Q: An arginine sits at one edge of this target's binding site, a positive charge beside a largely greasy surface. The target is an N-acetyltransferase domain-containing protein from Bacteroidota, and the binder is a 68-residue minibinder. Here are the two chains.
Target sequence: MKEEFLTIPLVKNETDHQYEITIDGSKAFITYRENPAMITLLHTEVEPALQGNGASTAVIEKTLDAIEQSGKKLNPLCPLVVAYIKRHPEWKRIVTEQSKSLD
Starting binder sequence: DNEAARRLAREAERLFRRFRRELARSDDRDAVVNRTHRRLTEIVRRFPDVPEAIQDGYYARLLRIIDQ

Here is the predicted structure of the unmutated complex.
Amino acid sequence: MKEEFLTIPLVKNETDHQYEITIDGSKAFITYRENPAMITLLHTEVEPALQGNGASTAVIEKTLDAIEQSGKKLNPLCPLVVAYIKRHPEWKRIVTEQSKSLD
Amino acid sequence: DNEAARRLAREAERLFRRFRRELARSDDRDAVVNRTHRRLTEIVRRFPDVPEAIQDGYYARLLRIIDQ
Repeated sequence: MKEEFLTIPLVKNETDHQYEITIDGSKAFITYRENPAMITLLHTEVEPALQGNGASTAVIEKTLDAIEQSGKKLNPLCPLVVAYIKRHPEWKRIVTEQSKSLD
Repeated sequence: DNEAARRLAREAERLFRRFRRELARSDDRDAVVNRTHRRLTEIVRRFPDVPEAIQDGYYARLLRIIDQ
């Protein structure tokens, strides 16, 4: 991700069920569902002010790191997350066995 | 219950038929994928009582269509 995004904190918003970053009042976020073993990523959204500056890549990378640190597995049901993992296949290490058949 | 699952199935099947047609004729595949994913999300949200495994199956099916 771009250097300017490295210091921006990822927030796990448990009220709205989304991982988000906020830059000057605008959000990029990924909605999720969670159980004790697994996090399912459903939808990625980037507000208009952040489009075209790499915010979707930043929120995806930060979210994958957070899921790995949590010890949970990933079920990627969002097309943008799936596309990112295809470009960075090392992330398949946290993907659930059921989701790996999507390749 | 079964009635909600049947209603979800009907809406999802209509969406996927539209999606396949739009993919076949669109110059902008990413726009079709993003729009269809948003529509699927909106549909699934209206059926919160359908089991999550069934809901997730429709998201997985969308991803499989993308790969065809």
How does the starting design meet that arginine and its surroundings?

A: Two binder helices do the work. From the third helix, Glu52 and Asp56 both form salt bridges with the arginine, target Arg33. Tyr59 and Leu63 lie further along, over target Leu77 and its neighbors. On the second helix, Val33 packs against target Pro79, His37 hydrogen-bonds to the backbone of target Leu42, and Arg38 pairs with target Glu45. These structures, and every binding effect discussed here, are computational predictions, not measurements.

Q: Take the mutant Asp56Thr/Leu63Lys/Asp67Asn. Asp56 pairs with target Arg33, Leu63 packs on target Leu77, Pro79 and Val82, and Asp67 pairs with target Lys86. What happens?

A: The mutant is predicted to diminish binding, so the starting design remains the running best. Thr56 makes only slight contacts, Asn67 makes no steady one, and Lys63 keeps target Leu77 while hydrogen-bonding to the backbone of target Pro76. A likely reason is the loss of two charge pairs, though the three changes can't be separated.

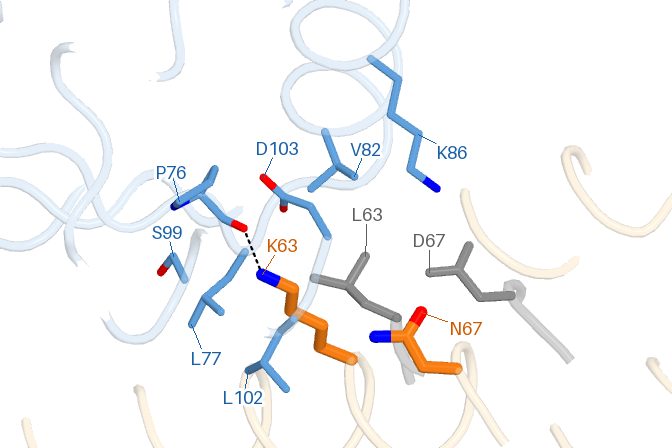
Leu63Lys and Asp67Asn, with the old side chains in gray, the new ones in orange, and target residues including Leu77, Val82 and Lys86 in blue. Only one of the repeated predictions is pictured each time, with dashes for its possible hydrogen bonds; the text counts only contacts that most of the models share.

Q: What about Glu52Asp/Ala53Leu/Ala60Arg? Glu52 packs on target Arg33 and pairs with it, Ala53 has no steady contact, and Ala60 lightly touches target Leu77 and Leu102.

A: Binding is computed to be essentially unchanged, and the running best stays. Asp52 keeps both the packing and the salt bridge with target Arg33, plausibly because it carries the same charge on a shorter side chain. Leu53 still contacts nothing steadily, and Arg60 makes only light contacts.

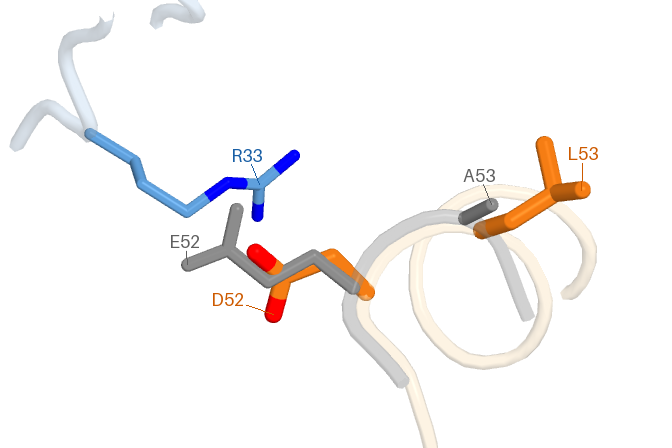
Glu52Asp and Ala53Leu, shown with target Arg33.

Q: Now Glu52Lys/Ala60Met/Leu63Met. This changes the partner of target Arg33, the lightly touching Ala60, and Leu63, which packs on target Leu77, Pro79 and Val82.

A: This mutant is much less likely to bind, by the model, and is not carried forward. The prediction gives no trustworthy placement for the binder, so no new contacts can be read. Lys52 would set a positive charge near target Arg33, and repulsion is a reasonable suspect, but the methionines may contribute.

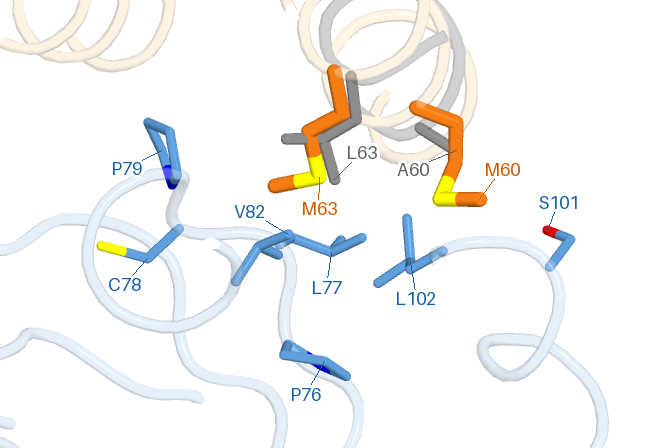
Ala60Met and Leu63Met, shown with target residues including Leu77, Pro79, Val82 and Leu102.

Q: Next is Tyr59Glu/Leu62Ile/Ile66Pro. Tyr59 packs on target Leu42 and Leu77, Leu62 grazes target Pro79, and Ile66 packs on that same proline.

A: The modelled interface deteriorates, and the running best holds. Again the binder has no reliable modelled position. Glu59 would bring a charge to a greasy spot, which probably doesn't help; proline at 66 could also disturb the helix. The mutant doesn't tell the two apart.

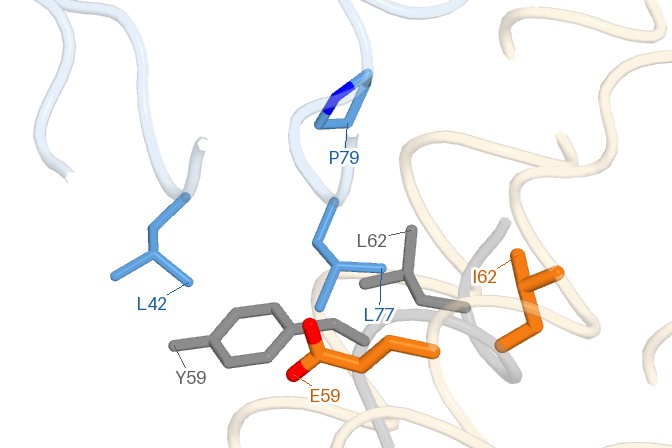
Tyr59Glu and Leu62Ile, shown with target Leu42, Leu77 and Pro79.

Q: Suppose both acids facing target Arg33 go, in Glu52Ala/Asp56Ala/Leu63Phe. Leu63 starts out packed on target Leu77, Pro79 and Val82.

A: The combination is computed to be unfavorable, and the running best is kept. Neither alanine touches the target steadily. Phe63 holds all three of Leu63's contacts, but the binder shifts: His37 loses its hydrogen bond to target Leu42, and Tyr59 loses its packing. Removing both negative partners of target Arg33 likely matters, with the larger Phe63 a possible contributor.

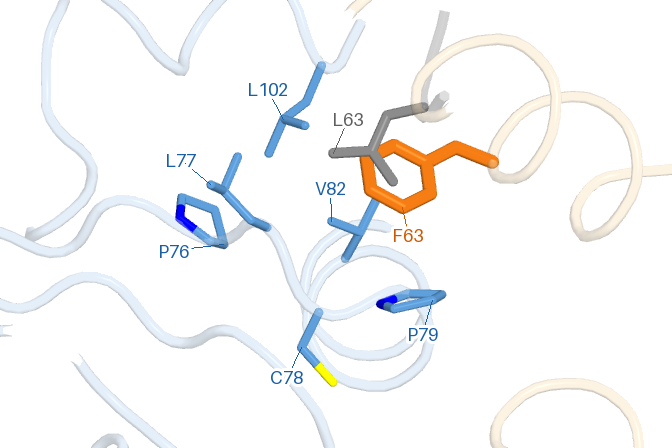
Leu63Phe, shown with target residues including Leu77, Pro79 and Val82.

Q: How does Arg38Ser/Tyr59Glu/Leu63Gln fare? Arg38 pairs with target Glu45, Tyr59 packs on target Leu42 and Leu77, and Leu63 packs on target Leu77, Pro79 and Val82.

A: It is predicted to weaken binding strongly, so nothing is carried forward. No dependable pose emerges. Ser38 has no charge to offer target Glu45, while Glu59 and Gln63 put polar groups where greasy contacts were. Any of these could be responsible.

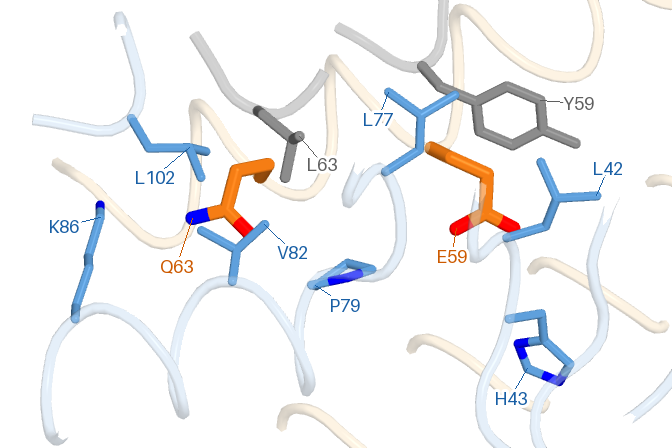
Tyr59Glu and Leu63Gln, shown with target residues including Leu42, Leu77, Pro79 and Val82.

Q: Consider Val33Tyr/His37Asn/Asp56Val. Val33 packs on target Pro79. His37 hydrogen-bonds to the backbone of target Leu42 and packs on target His43 and Pro79. Asp56 pairs with target Arg33 and packs on target Leu77.

A: The mutant is predicted to boost binding by a large margin. All three changes are carried forward, making this the running best. Tyr33 stays on target Pro79, where a broad aromatic ring plausibly suits the proline. Asn37 keeps the bond to target Leu42 and adds one to target His43. Val56 gives up its salt bridge but packs on target Arg33, which Glu52 still pairs with. Leu63 loses its packing on target Leu77 and Pro79, so the gain isn't simply more contact, and no single change can claim it.

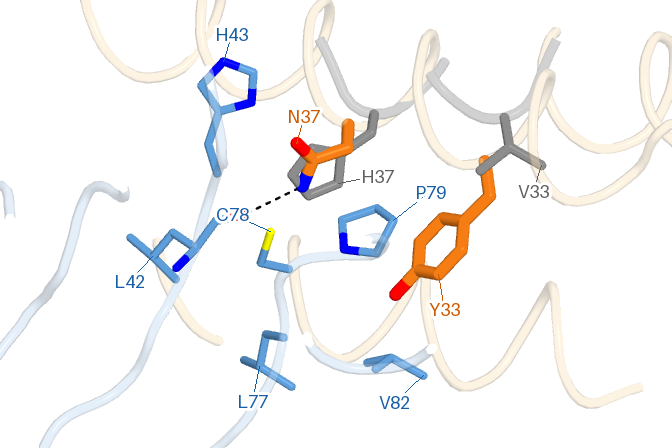
Val33Tyr and His37Asn, shown with target residues including Leu42, His43 and Pro79.

Q: From there, try Asn34Leu/Asn37Leu/Val56Asp. Asn34 only brushes target Pro79 and Leu80, Asn37 bonds to target Leu42 and His43, and Val56 packs on target Arg33.

A: The modelled interface deteriorates badly, and the running best stays put. The model can't place this binder with confidence. Leu37 cannot form asparagine's side-chain hydrogen bonds, a probable handicap, but the other changes are also in play.

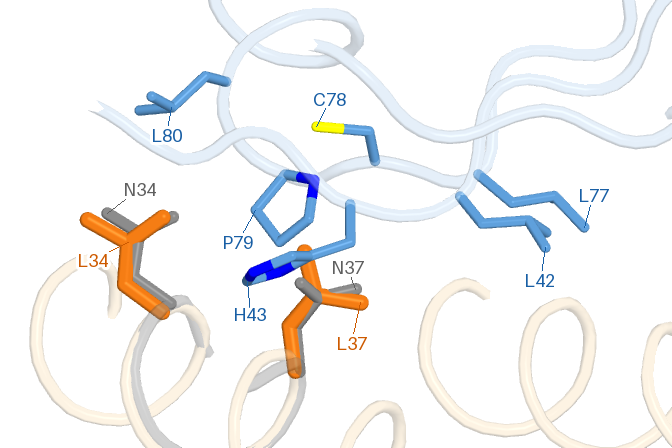
Asn34Leu and Asn37Leu, laid onto the running best's pose, with target residues including Leu42, His43 and Pro79.

Q: And Arg38Asn/Glu52Ala/Tyr59Ile? Arg38 now packs on target His43 as well as pairing with target Glu45. Glu52 pairs with target Arg33, and Tyr59 packs on target Leu42 and Leu77.

A: By the model, this mutant is far less likely to bind, and it is set aside. Its placement is too uncertain to read contacts from. Two charged partners disappear together, a likely cause, though the loss of the tyrosine could matter too.

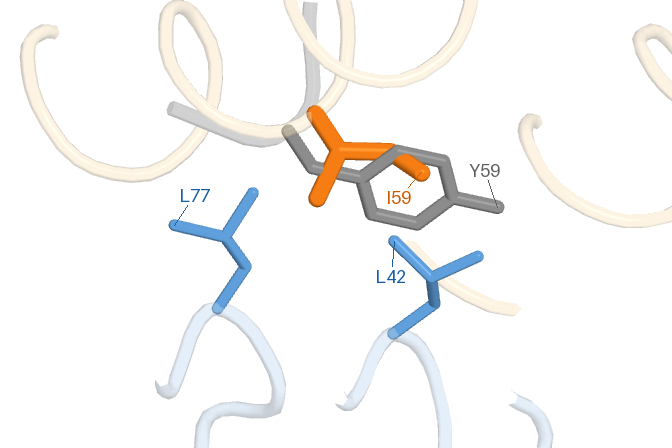
Tyr59Ile, shown with target Leu42 and Leu77.

Q: What if Asn37Asp/Glu52Gln/Tyr59Val replaces the residue bonded to target Leu42 and His43, the partner of target Arg33, and the tyrosine on target Leu42 and Leu77?

A: That is computed to be highly unfavorable, leaving the running best unchanged. There is no reliable pose. Gln52 is close to glutamate in size but lacks the charge to pair with target Arg33, which may be part of the problem.

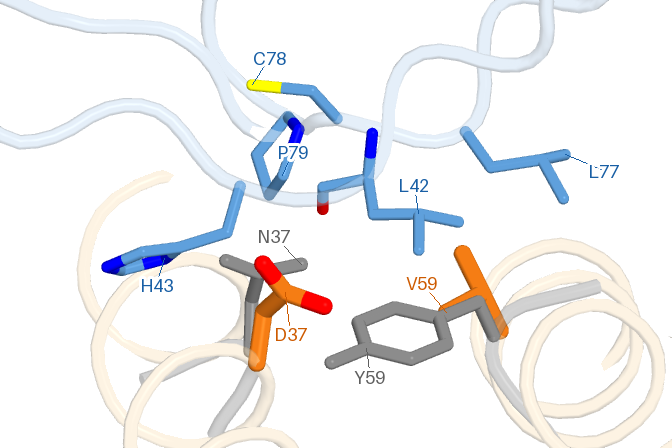
Asn37Asp and Tyr59Val, laid onto the running best's pose, with target residues including Leu42, His43 and Leu77.

Q: Tyr33Asn/Asn37Asp/Arg38Ala stays on the second helix. It alters the ring on target Pro79, the residue bonded to target Leu42 and His43, and the partner of target Glu45. What follows?

A: Binding is predicted to diminish sharply, and the running best remains. Asn33 has no steady contact. Asp37 still bonds to target His43 but loses target Leu42, and Ala38 only grazes target His43. The helix probably gives up too much at once: an aromatic ring, a hydrogen bond and a charge pair.

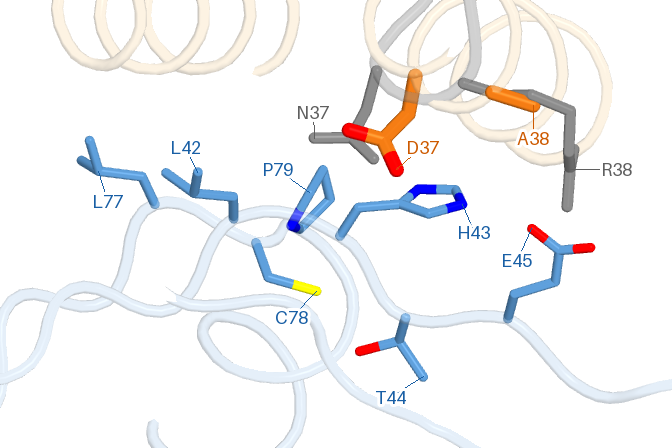
Asn37Asp and Arg38Ala, shown with target residues including Leu42, His43 and Glu45.

Q: Now Asn37Gly/Ala60Arg/Leu63Phe. Asn37 holds target Leu42 and His43, Ala60 packs on target Leu77, and Leu63 packs on target Val82.

A: The mutant is predicted to weaken binding greatly, so the running best is retained. Phe63 gathers more contacts, on target Leu77, Cys78, Pro79, Val82 and Ser101, and Arg60 keeps target Leu77. Yet the pose shifts, and Tyr59 loses target Leu77. Gly37 has no side chain to replace asparagine's hydrogen bonds, a likely cost that the extra contacts do not offset.

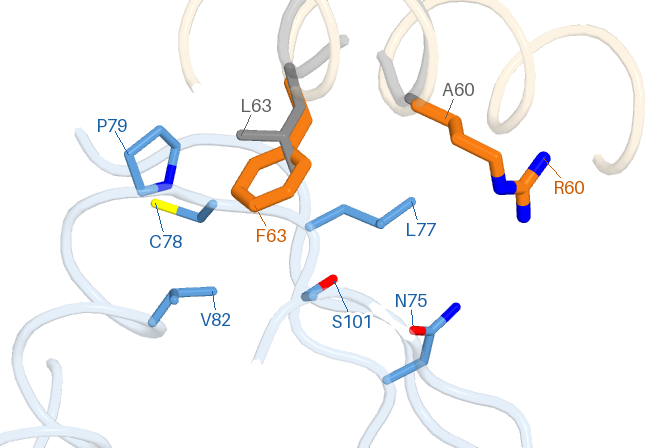
Ala60Arg and Leu63Phe, with the old binder laid onto the new pose and target residues including Leu77, Pro79 and Val82.

Q: In Asn34Ile/Tyr59Ile/Asp67Trp, Asn34 and Asp67 begin with only light contacts, to target Pro79 and Leu80 and to target Lys86. Tyr59 packs on target Leu42 and Leu77. Does extra bulk help?

A: The modelled interface becomes much worse, and the running best stands. Ile34 packs on target Pro79, Trp67 packs on target Lys86, and Ile59 even keeps both leucines. The contacts therefore don't explain the drop.

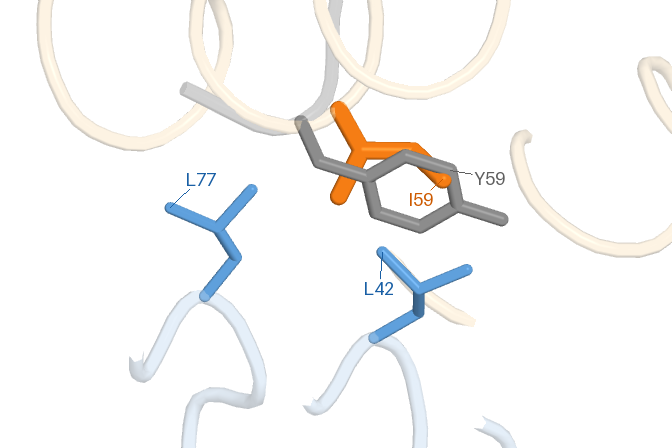
Tyr59Ile, shown with target Leu42 and Leu77.

Q: How about Tyr33Phe/Asn37Met/Tyr59Phe? Two tyrosines lose only their hydroxyls, one on target Pro79 and one on target Leu42 and Leu77, while Asn37 gives up its bonds to target Leu42 and His43.

A: It is much less likely to bind, by the model, and isn't kept. The binder has no settled modelled position. Met37 lacks the amide that asparagine uses for hydrogen bonding, a plausible weakness, but the missing hydroxyls cannot be ruled out.

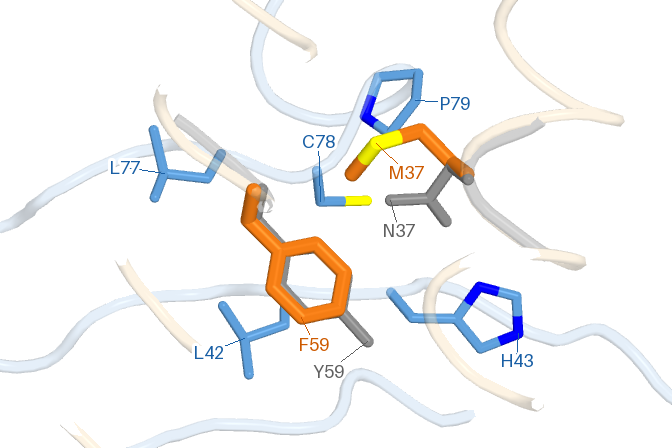
Asn37Met and Tyr59Phe, laid onto the running best's pose, with target residues including Leu42, His43 and Leu77.

Q: Next, Glu52Asp/Ile54Glu/Leu62Met. Glu52 packs on target Arg33 and pairs with it; Ile54 and Leu62 have no steady target contact.

A: This one is computed to be favorable, a plain gain, and all three changes enter the running best. Asp52 preserves the packing and salt bridge, while Glu54 and Met62 still don't contact the target steadily. Val56 now also packs on target Thr40. That small addition doesn't clearly account for the improvement.

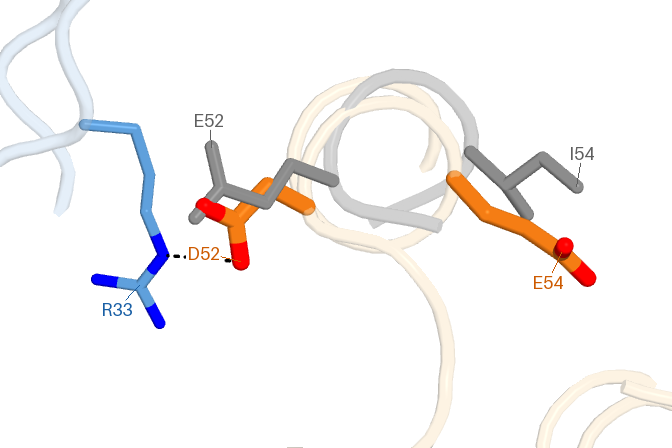
Glu52Asp and Ile54Glu, shown with target Arg33.

Q: Ser26Ala/Pro51Ser/Val56Asp puts the acid back at 56, where valine packs on target Arg33 and Thr40. The two loop residues touch nothing steadily. Is the salt bridge worth restoring?

A: Not in this combination: it is predicted to diminish binding, and the running best is unchanged. Asp56 does recover its salt bridge with target Arg33 and packs on target Leu77, while Ala26 and Ser51 remain without contacts. Asp52 already supplies a negative charge there, so a second may add little, though the loop changes could also contribute.

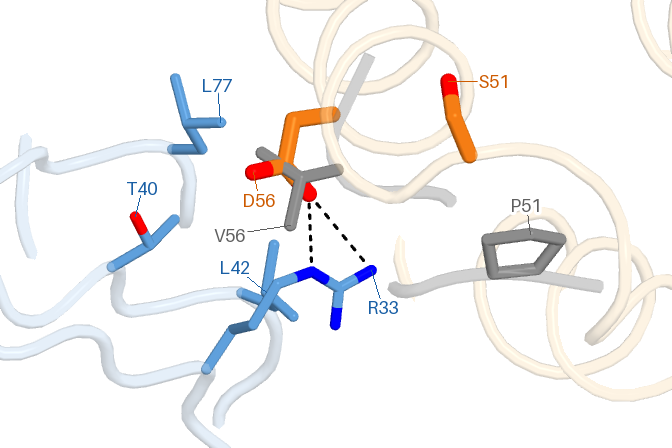
Pro51Ser and Val56Asp, shown with target Arg33, Thr40, Leu42 and Leu77.

Q: And Arg45Leu/Asp52Asn/Tyr59Ala? Arg45 pairs with target Glu45, Asp52 pairs with target Arg33, and Tyr59 packs on target Leu42 and Leu77.

A: The model expects far weaker binding, and the running best is kept. The binder settles in a different pose. Leu45 packs on target Arg33 and Leu42, Asn52 bonds to target Asn75 and Gln98 instead of Arg33, and Ala59 packs on target Leu77 and Pro79. Losing two charge pairs probably loosens the original arrangement.

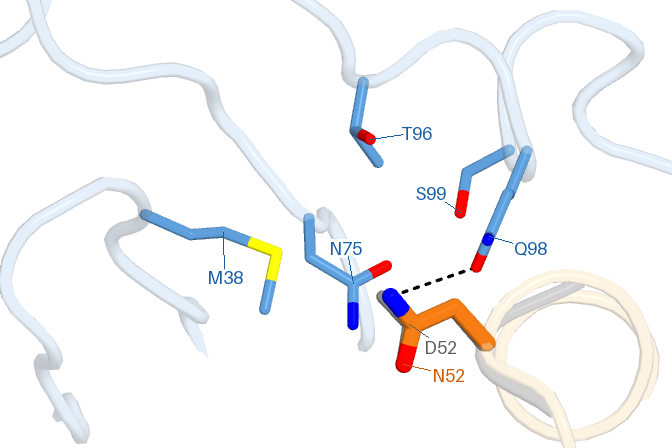
Asp52Asn, with the old binder laid onto the new pose and target residues including Asn75 and Gln98.

Q: Which design finishes as the overall best?

A: It is the mutant that added Glu52Asp/Ile54Glu/Leu62Met to Val33Tyr/His37Asn/Asp56Val. It is predicted to bind far better than the starting design, with a confident modelled interface.
Final binder sequence: DNEAARRLAREAERLFRRFRRELARSDDRDAVYNRTNRRLTEIVRRFPDVPDAEQVGYYARMLRIIDQ

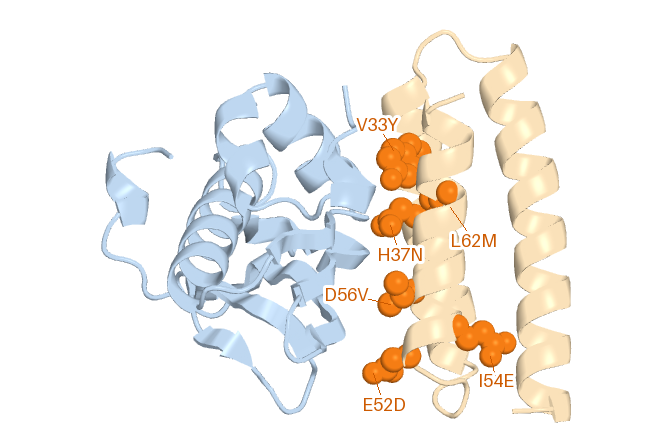
The whole final complex, with the target in pale blue, the binder in pale orange, and the side chains that differ from the start as orange spheres.

Q: So what does this target want from a binder?

A: The predictions favor a negative charge at binder position 52, facing target Arg33. Aspartate and glutamate both serve, while every mutant with lysine, alanine, glutamine or asparagine there falls back. At 56, valine beside that acid looks better than a second acid, though it was never tested alone.

On the second helix, they favor tyrosine at 33 against target Pro79, asparagine at 37 for target Leu42 and His43, and arginines at 38 and 45 near target Glu45. Leucine, methionine, aspartate and glycine at 37 all appear in mutants that do worse, always with other changes.

On the third helix, keep Tyr59 over target Leu42 and Leu77, and Leu63 near target Leu77, Val82 and Leu102. No replacement at either position appears in an improved mutant, but none was tried alone. Be wary of charge at 59, and of phenylalanine at 63, which came with a shifted pose both times. Above all, don't just count contacts: some mutants keep or gain them and are still predicted to bind worse.